Reading a binding site, one change at a time

Target, the 50S ribosomal protein L7 serine acetyltransferase from Ktedonobacterales (possibly one domain of it): MSGLALKIQVDDEIELRLNEVRYADEYLALILRNLEYLQEWMPWAAFEQTPTSLRAYMQNTMLQFVEGKGLPTNLWYRGQFAGTIGFSRMSHEQRMAEIGYWLDKDLQGRGIITKACRTLVDYAFQEYGFNKVEIHAAAGNKPSRSVAERLGFTQEGILRQVEWLKGKPHDMVVYGMLASEWTHK
Starting binder, a 63-residue miniprotein: MDEADELHKELKKAKNPEEVEKVARKAKRMYDRLSRSGGDNSNSDAYFFLYFLALEILEKMRE

Modelled complex:
């Protein structure tokens, strides 16, 4: 799988690249400078990220990509590794994908994730022929929820107490978008 | 994530390779189970990184 190259151009400043191991140092640096923020919302951030563990993680997500189970892309802003956004899960049997994301704290509030999400919804419907895209966000994570709401996703439900952060359970809101509803191009 | 926190505490108290291996196996099982259920990768990723933390400690004990 070495040498796979996928770049999805969002606009002049934003592109999405596969989660290739060659970017591991930049990925780790990004995690570390965002660690307090990530620990607030991401269960995995509670445990130390090392070069070894992060490379293993990146390799595992690339294997899932080859198996058709995810699209592990990262967001690059003006040539710098700036976040993650991709299909955290997809199923060709169900014709659906789930988008997951986080962005460098210093780049939030600029519409960057919304633009990248729009491009990925287009990609799911046009390139994969999927019928549905989902976004899941913790009920208290208003910035993450706002992305789905701005893009016109339907709130389909609340999964109670499914995400554990610092020993406490949190609700997850499920948002969905159907191919027949999607009018953005 | 009470279980991941408990495994992490167990790992910190581990005195020998056998105890560390037990934590690693538990973390791997949790990762595999959550990954198969489909959906929330954030919870399964927590067990992924805990598993590798245990493996790194195990490697250090064998040096």
């Amino acid at each position: 799988m070495s040498g796979l190259a996928l770049k999805i151009q969002v606009d002049d400043e934003i592109e999405l690249r596969l989660n290739e191991v060659r970017y591991a140092d930049e990925y780790l640096a990004l995690i570390l400078r965002n660690l307090e923020y990530l620990q607030e919302w991401m269960p995995w951030a509670a445990f130390e990220q090392t070069p070894t563990s992060l490379r293993a993680y990146m390799q595992n997500t690339m294997l899932q990509f080859v198996e058709g189970k995810g699209l592990p892309t990262n967001l690059w802003y003006r040539g710098q590794f700036a976040g993650t956004i991709g299909f955290s899960r997809m199923s060709h049997e169900q014709r659906m994908a789930e988008i997951g994301y986080w962005l460098d704290k210093d780049l939030q509030g600029r519409g960057i994730i919304t633009k990248a999400c729009r491009t990925l919804v287009d990609y799911a419907f046009q390139e994969y022929g999927f019928n549905k895209v989902e976004i899941h966000a913790a009920a208290g994570n208003k910035p993450s929820r706002s992305v789905a709401e701005r893009l016109g996703f339907t709130q389909e439900g609340i999964l109670r107490q499914v995400e554990w952060l610092k020993g406490k359970p949190h609700d997850m809101v499920v948002y969905g978008m159907l191919a027949s509803e999607w009018t953005h191009k | 994530m009470d279980e991941a926190d408990e495994l992490h505490k167990e790992l910190k108290k581990a005195k020998n390779p056998e105890e560390v291996e037990k934590v690693a196996r538990k973390a791997k099982r949790m990762y595999d189970r959550l990954s198969r259920s489909g959906g929330d990768n954030s919870n399964s990723d927590a067990y992924f990184f805990l598993y590798f933390l245990a493996l790194e400690i195990l490697e250090k004990m064998r040096e």

The target's site combines greasy and polar surface. Its helices offer Trp41, Pro43, Trp44, Ser53, Ala56, Tyr57 and Asn60, with Phe47, Glu48 and Thr50 in a neighbouring loop. Its strands add Ser88, Glu163 and Trp164. The binder lays its third helix across much of this surface: Ala46 and Leu50 meet Phe47, Phe48 meets Ala56, Tyr57 and Asn60, and Phe49 meets Trp44 and Tyr57. Its first helix and the loop before helix 3 touch the edges.

Both the complexes and the verdicts on binding here are computed, not measured. Each round tests changes on the current lead, which at first is the starting binder.

Problem: In round 1, alanine 46 to valine and glutamate 56 to asparagine are made together, both in the binder's helix 3. Can the helix take a larger residue at one position and a shorter, uncharged one at the other?

Solution: The pair is predicted to weaken binding greatly, so the current lead stays. Ala46 had rested against the target's Pro43 and Phe47, while Glu56 hydrogen-bonded to Thr50. With the changes, the model no longer places the binder reliably, so no new contacts can be read. Extra bulk at 46 or the lost charge at 56 may be to blame; this round cannot separate them.

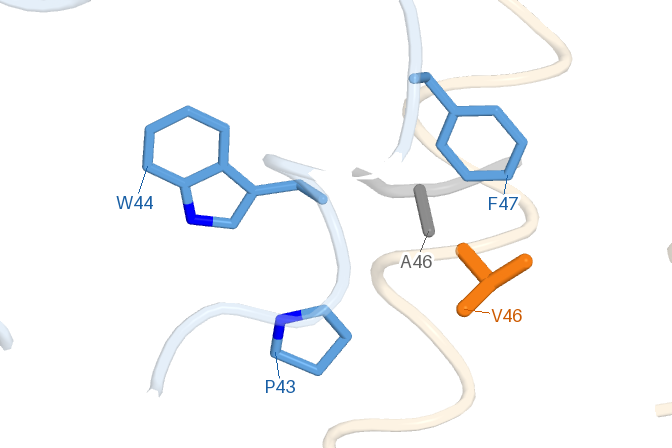
Alanine 46 to valine, with the old side chain gray, the new one orange and target residues Pro43, Trp44 and Phe47 blue. Here and below, any dashes link polar atoms that lie close in one sampled model; only those that persist from model to model count as bonds in the text.

Problem: Round 2 tests phenylalanine 52 to methionine, further along helix 3. Does this spot need an aromatic ring?

Solution: Apparently not: the modelled interaction gets stronger, and methionine 52 joins the current lead. Both side chains sit against the target's Ser53 and Ala56, and the binder's Ala46 now also reaches Trp44. Methionine is nonpolar and flexible, which probably suits this surface, though the contacts alone don't account for the gain.

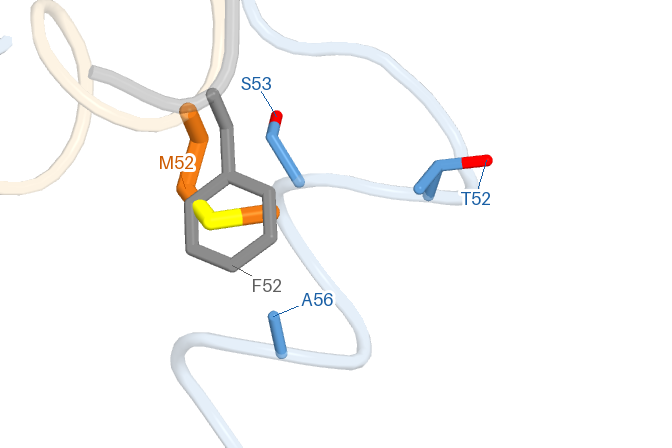
Phenylalanine 52 to methionine, beside target residues Thr52, Ser53 and Ala56.

Problem: The same swap moves to another ring in round 3: phenylalanine 48 to methionine, in the middle of helix 3. Will it work here too?

Solution: Binding is predicted to be far weaker, and the current lead is kept. Phe48 had lain against the target's Ala56, Tyr57 and Asn60; with methionine, the model finds no dependable placement. A flat aromatic side chain is probably what this spot needs.

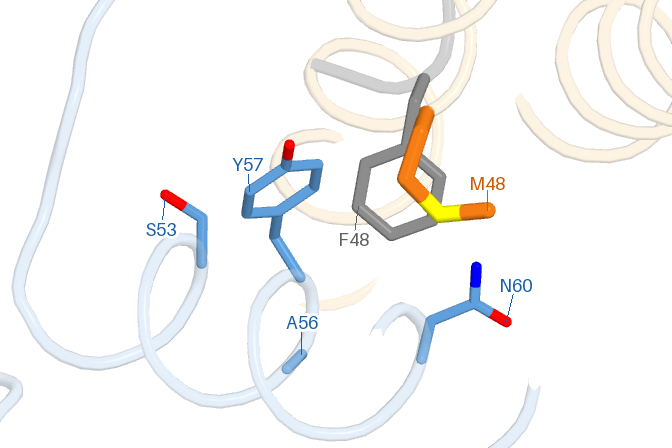
Phenylalanine 48 to methionine, near target residues Ser53, Ala56, Tyr57 and Asn60.

Problem: Round 4 joins aspartate 40 to serine, in the loop before helix 3, with leucine 53 to asparagine, late in that helix. What happens when a charge and a greasy side chain both give way to small polar ones?

Solution: The pair is predicted to strengthen binding, and both changes enter the current lead. Asp40 had sat near the target's Glu163, negative facing negative. Ser40 instead hydrogen-bonds to Tyr57, and its backbone pairs with that of Ser88, although the binder's Asn41 gives up its own bond to Ser88's backbone. Residue 53 only grazes the target before and after. Relief from repulsion is a likely reason, but the two changes are not tested apart.

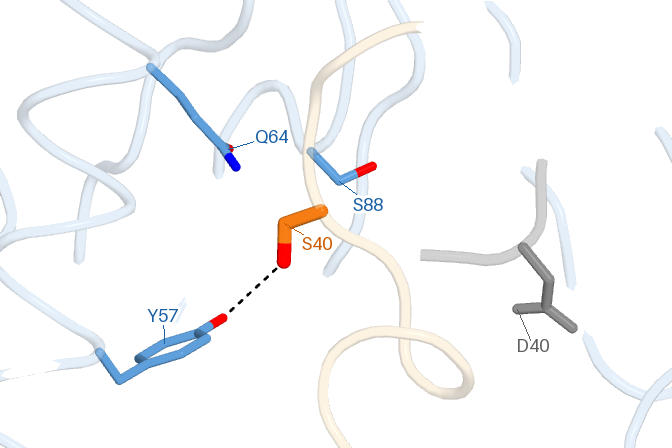
Aspartate 40 to serine, with the old binder laid onto the new pose and target residues Tyr57, Gln64 and Ser88 shown.

Problem: Round 5 returns to phenylalanine 48 to methionine, now on the improved background. Does the new setting rescue it?

Solution: No; the modelled interaction again gets much weaker, and the current lead stands. This time the contacts can be read: methionine keeps Asn60 but loses Ala56 and Tyr57. Asn53 gains a hydrogen bond to the backbone of Glu48, which evidently doesn't compensate. Losing the ring's contact with Tyr57 is a plausible cause.

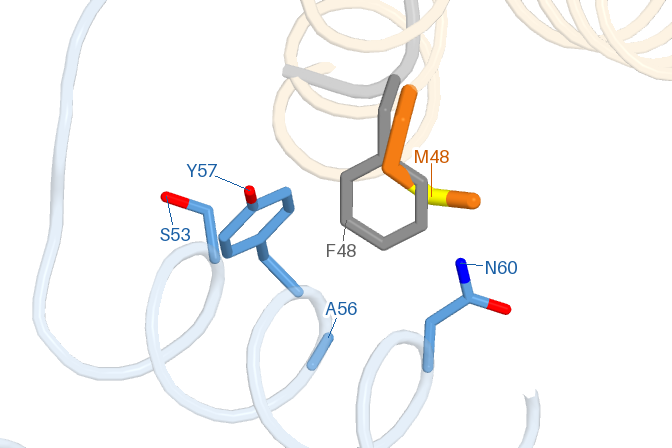
Phenylalanine 48 to methionine on the newer background, near target residues Ser53, Ala56, Tyr57 and Asn60.

Problem: In round 6, asparagine 43 to glutamine lengthens a polar side chain near the start of helix 3. Is extra reach useful?

Solution: Predicted binding is about the same, so the change is not carried forward. Asn43 lightly brushes the target's Pro43, Val162 and Glu163; glutamine trades Val162 for Trp164, just as lightly. More length without less polarity seems to add little beside these residues.

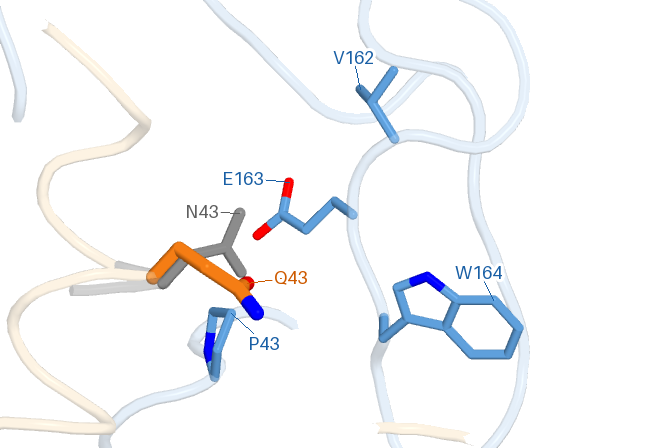
Asparagine 43 to glutamine, beside target residues Pro43, Val162, Glu163 and Trp164.

Problem: Round 7 tries asparagine 53 to tyrosine, near the end of helix 3. Does a large ring find something to hold?

Solution: It does, yet binding is predicted to stay level, and the current lead keeps asparagine. Tyr53 rests on the target's Glu48 and Thr50, and the binder's His8 picks up a hydrogen bond to Glu48. Meanwhile Tyr31 loses its bond to Gln64. These gains and losses may roughly cancel.

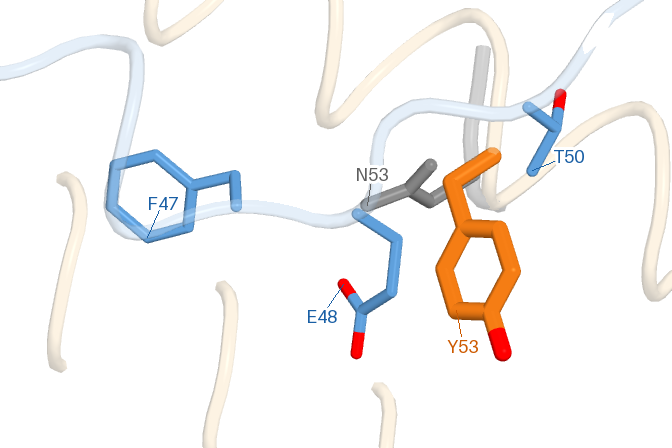
Asparagine 53 to tyrosine, near target residues Phe47, Glu48 and Thr50.

Problem: Round 8 combines serine 42 to asparagine with asparagine 43 to methionine, at the start of helix 3. Can one neighbour supply polarity and the other grease?

Solution: The modelled interaction gets stronger, and both changes join the current lead. Ser42 had touched only the target's Pro43; Asn42 also meets Trp44 and Glu163 and hydrogen-bonds to both. Met43 settles firmly against Pro43, Glu163 and Trp164, where asparagine had only brushed the surface. The binder's Asp2 also gains Gly167, while Tyr31 loses Gln64. Nonpolar surface beside Trp164 probably helps, but the pair shares the credit.

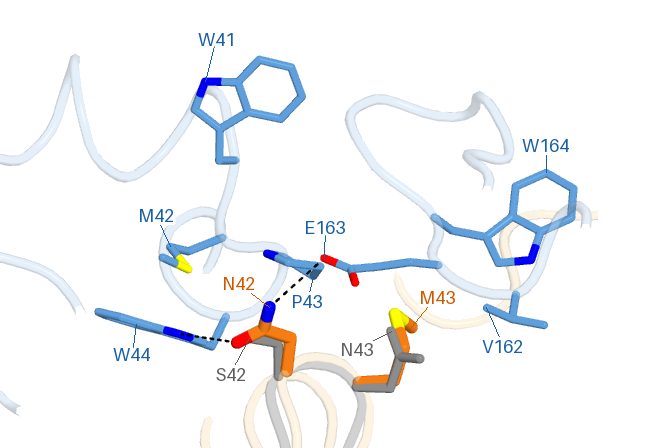
Serine 42 to asparagine and asparagine 43 to methionine, among target residues Trp41, Met42, Pro43, Trp44, Val162, Glu163 and Trp164.

Problem: In round 9, alanine 4 to proline, in helix 1, comes with asparagine 41 to serine, in the loop before helix 3. Do these edges matter?

Solution: No real difference is predicted, and the current lead is unchanged. Pro4 sits more firmly on the target's Phe47, and Ser41 hydrogen-bonds to Ser88, where Asn41 had no lasting contact. But Asp2 lets go of Trp164 and Gly167, as Glu3 and Asp5 take up contacts with Trp164 and Lys166. The edge seems to exchange contacts rather than add to them.

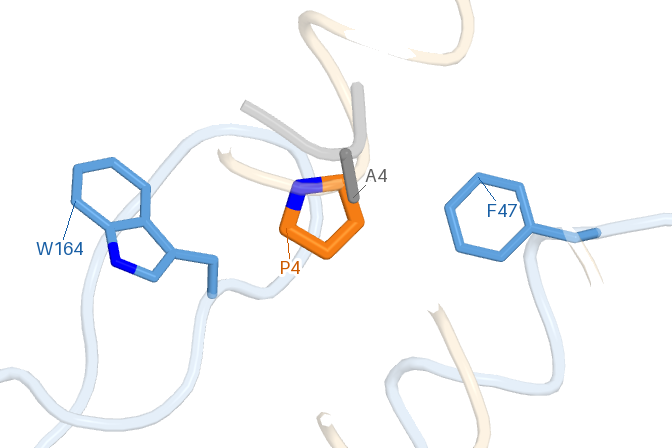
Alanine 4 to proline, near target residues Phe47 and Trp164.

Problem: Round 10 makes asparagine 16 to threonine, in the loop between helices 1 and 2. Can a change here be felt at the interface?

Solution: Binding is predicted to be about as before, and asparagine stays. Neither side chain has a lasting contact with the target, which fits the flat result.

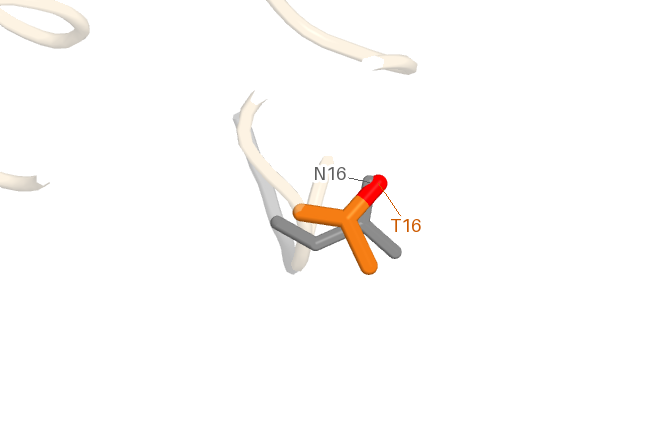
Asparagine 16 to threonine, with no target residue close enough to draw.

Problem: Round 11 pairs phenylalanine 48 to tryptophan with glutamate 56 to serine, both in helix 3. Will a larger ring serve, and can the glutamate be spared?

Solution: Together they are predicted to weaken binding, so neither is kept. Trp48 still touches the target's Ala56, Tyr57 and Asn60. Ser56, however, loses Glu56's hydrogen bond to Thr50 and its contact with Thr52; a regained bond from Tyr31 to Gln64 doesn't make up the difference. The shorter side chain at 56 is a reasonable suspect, but the larger ring is not cleared.

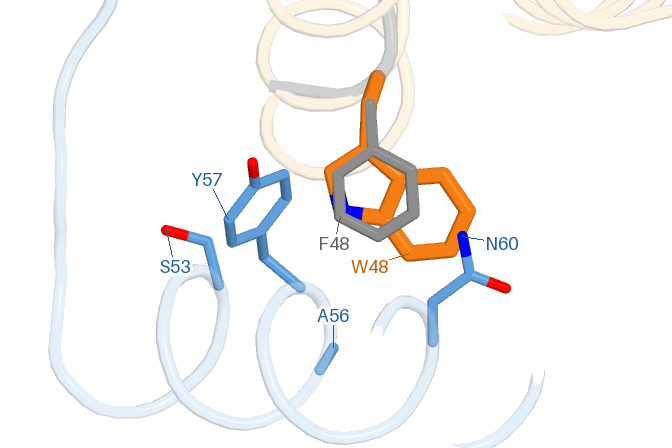
Phenylalanine 48 to tryptophan, near target residues Ser53, Ala56, Tyr57 and Asn60.

Problem: Round 12 sets glutamate 3 to leucine, in helix 1, beside asparagine 41 to serine. Does swapping charge for grease at the edge pay?

Solution: Predicted binding hardly moves, and the current lead remains. Leu3, like Glu3, makes no lasting contact, and Ser41 just grazes the target's Ser88, Arg89 and Glu98. Nearby, Ser40 turns from Ser88's backbone to a hydrogen bond with Glu163, while Asn42 loses its bond to Trp44. The loop appears able to rearrange at little cost.

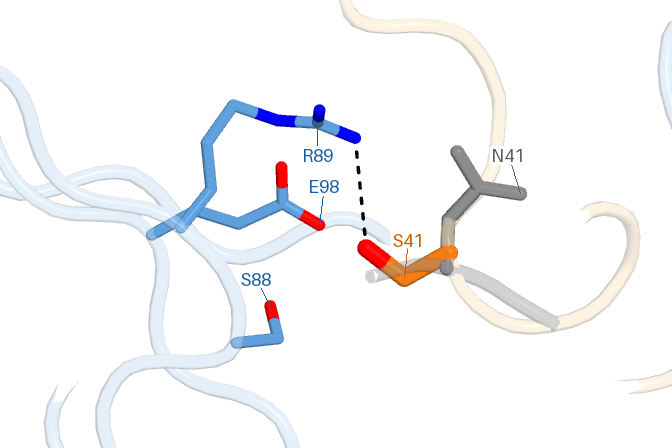
Asparagine 41 to serine, near target residues Ser88, Arg89 and Glu98.

Problem: Phenylalanine 49 to asparagine, in round 13, puts a polar side chain at the centre of helix 3. Can hydrogen bonds replace a ring?

Solution: Not by this prediction: binding is expected to be weaker, and phenylalanine stays. Phe49 nestles among the target's Gln49, Ser53, Leu54 and Tyr57. Asn49 instead hydrogen-bonds to the backbone of Trp44, Phe47 and Glu48, and Asn42 loses its bond to Trp44. The lost nonpolar contact probably outweighs the new bonds.

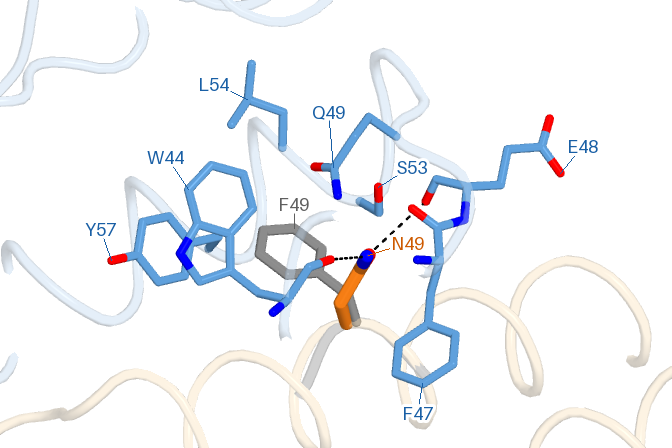
Phenylalanine 49 to asparagine, among target residues Trp44, Phe47, Glu48, Gln49, Ser53, Leu54 and Tyr57.

Problem: Round 14 tests asparagine 41 to serine by itself. What does this loop position contribute alone?

Solution: Little, it seems: the modelled interaction is about equally strong, and the current lead holds. Ser41 only skims the target's Ser88 and Glu98. Ser40 again shifts to Glu163, and Asn42 again loses its bond to Trp44, so the rearrangement follows from this change alone.

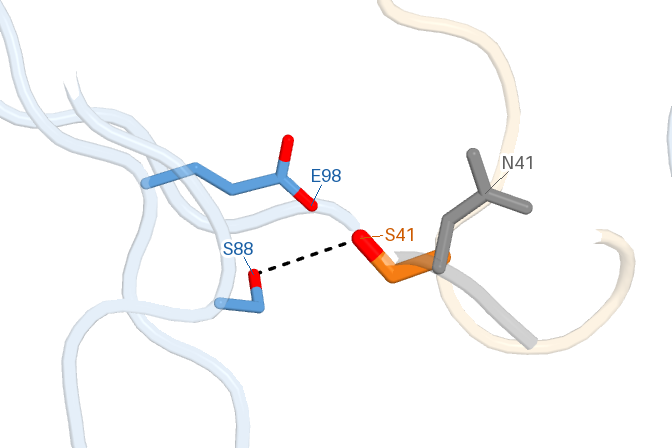
Asparagine 41 to serine alone, near target residues Ser88 and Glu98.

Problem: Alanine 46 to isoleucine is round 15, in helix 3. Is there room for a bigger greasy side chain?

Solution: Binding is predicted to weaken greatly, and alanine is retained. Ile46 touches the same target residues as Ala46: Pro43, Trp44 and Phe47. Around it, though, Met43 loses Pro43 and Trp164, and Asp2 loses its bond to Gly167's backbone. The added bulk probably disturbs the fit nearby.

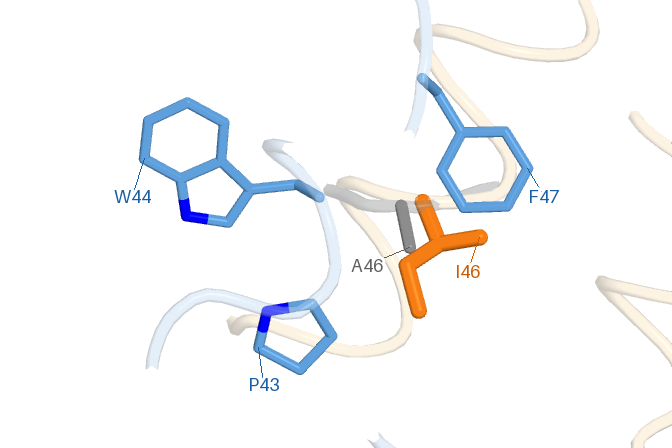
Alanine 46 to isoleucine, against target residues Pro43, Trp44 and Phe47.

Problem: Round 16 joins methionine 43 to arginine with leucine 50 to methionine, both in helix 3. Can a positive charge exploit the nearby Glu163?

Solution: The pair is predicted to weaken binding, and the current lead stays. Arg43 forms no lasting contact, giving up the target's Pro43, Glu163 and Trp164, and Asp2 and Asn42 lose contacts too. Met50 still rests on Phe47, as Leu50 did. The loss of grease at 43 is the likelier cause, though the changes are not separated.

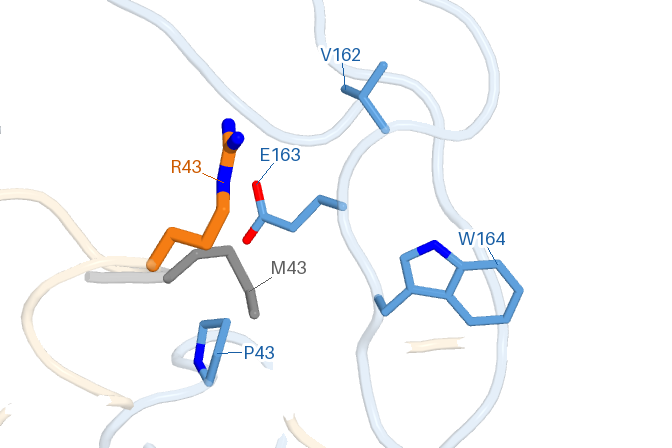
Methionine 43 to arginine, near target residues Pro43, Val162, Glu163 and Trp164.

The best design overall is therefore the lead from round 8, carrying serine 40, asparagine 42, methionine 43, methionine 52 and asparagine 53. Its binding is predicted to be far stronger than the starting binder's.

Final binder: MDEADELHKELKKAKNPEEVEKVARKAKRMYDRLSRSGGSNNMSDAYFFLYMNALEILEKMRE

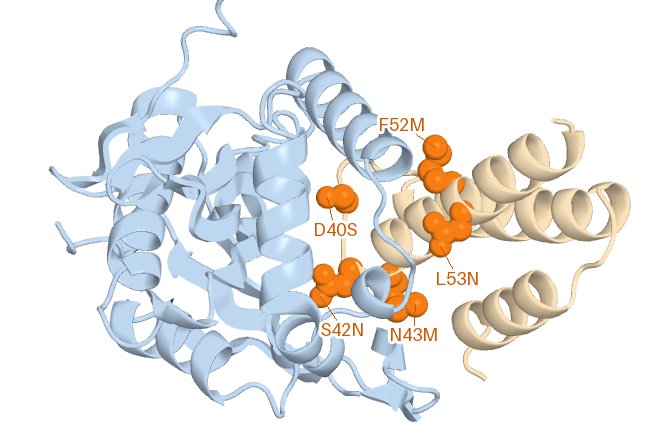
The whole final complex, with the target pale blue, the binder pale orange and the side chains that differ from the start as orange spheres.

What do the predictions favor against this target? Helix 3 carries most of the interface. Position 48 wants an aromatic side chain, with phenylalanine the best tried against Ala56, Tyr57 and Asn60; methionine fails there twice. Position 49 favors phenylalanine over polar asparagine. Position 46 should stay small: isoleucine alone is costly, and valine fails in a pair. Position 52 prefers flexible, nonpolar methionine to phenylalanine.

At the start of the helix, asparagine 42 and methionine 43 work as a pair beside Trp44, Glu163 and Trp164; glutamine at 43 gives no gain over asparagine, and arginine appears in a losing pair. Keep negative charge away from Glu163: serine 40 is favored over aspartate, though it was tested only with the change at 53. Glutamate 56 looks worth keeping for Thr50, but both of its replacements came with other changes. Positions 16 and 41 tolerate the swaps tried, and so does 53 between asparagine and tyrosine, so effort is better spent on the helix's greasy face.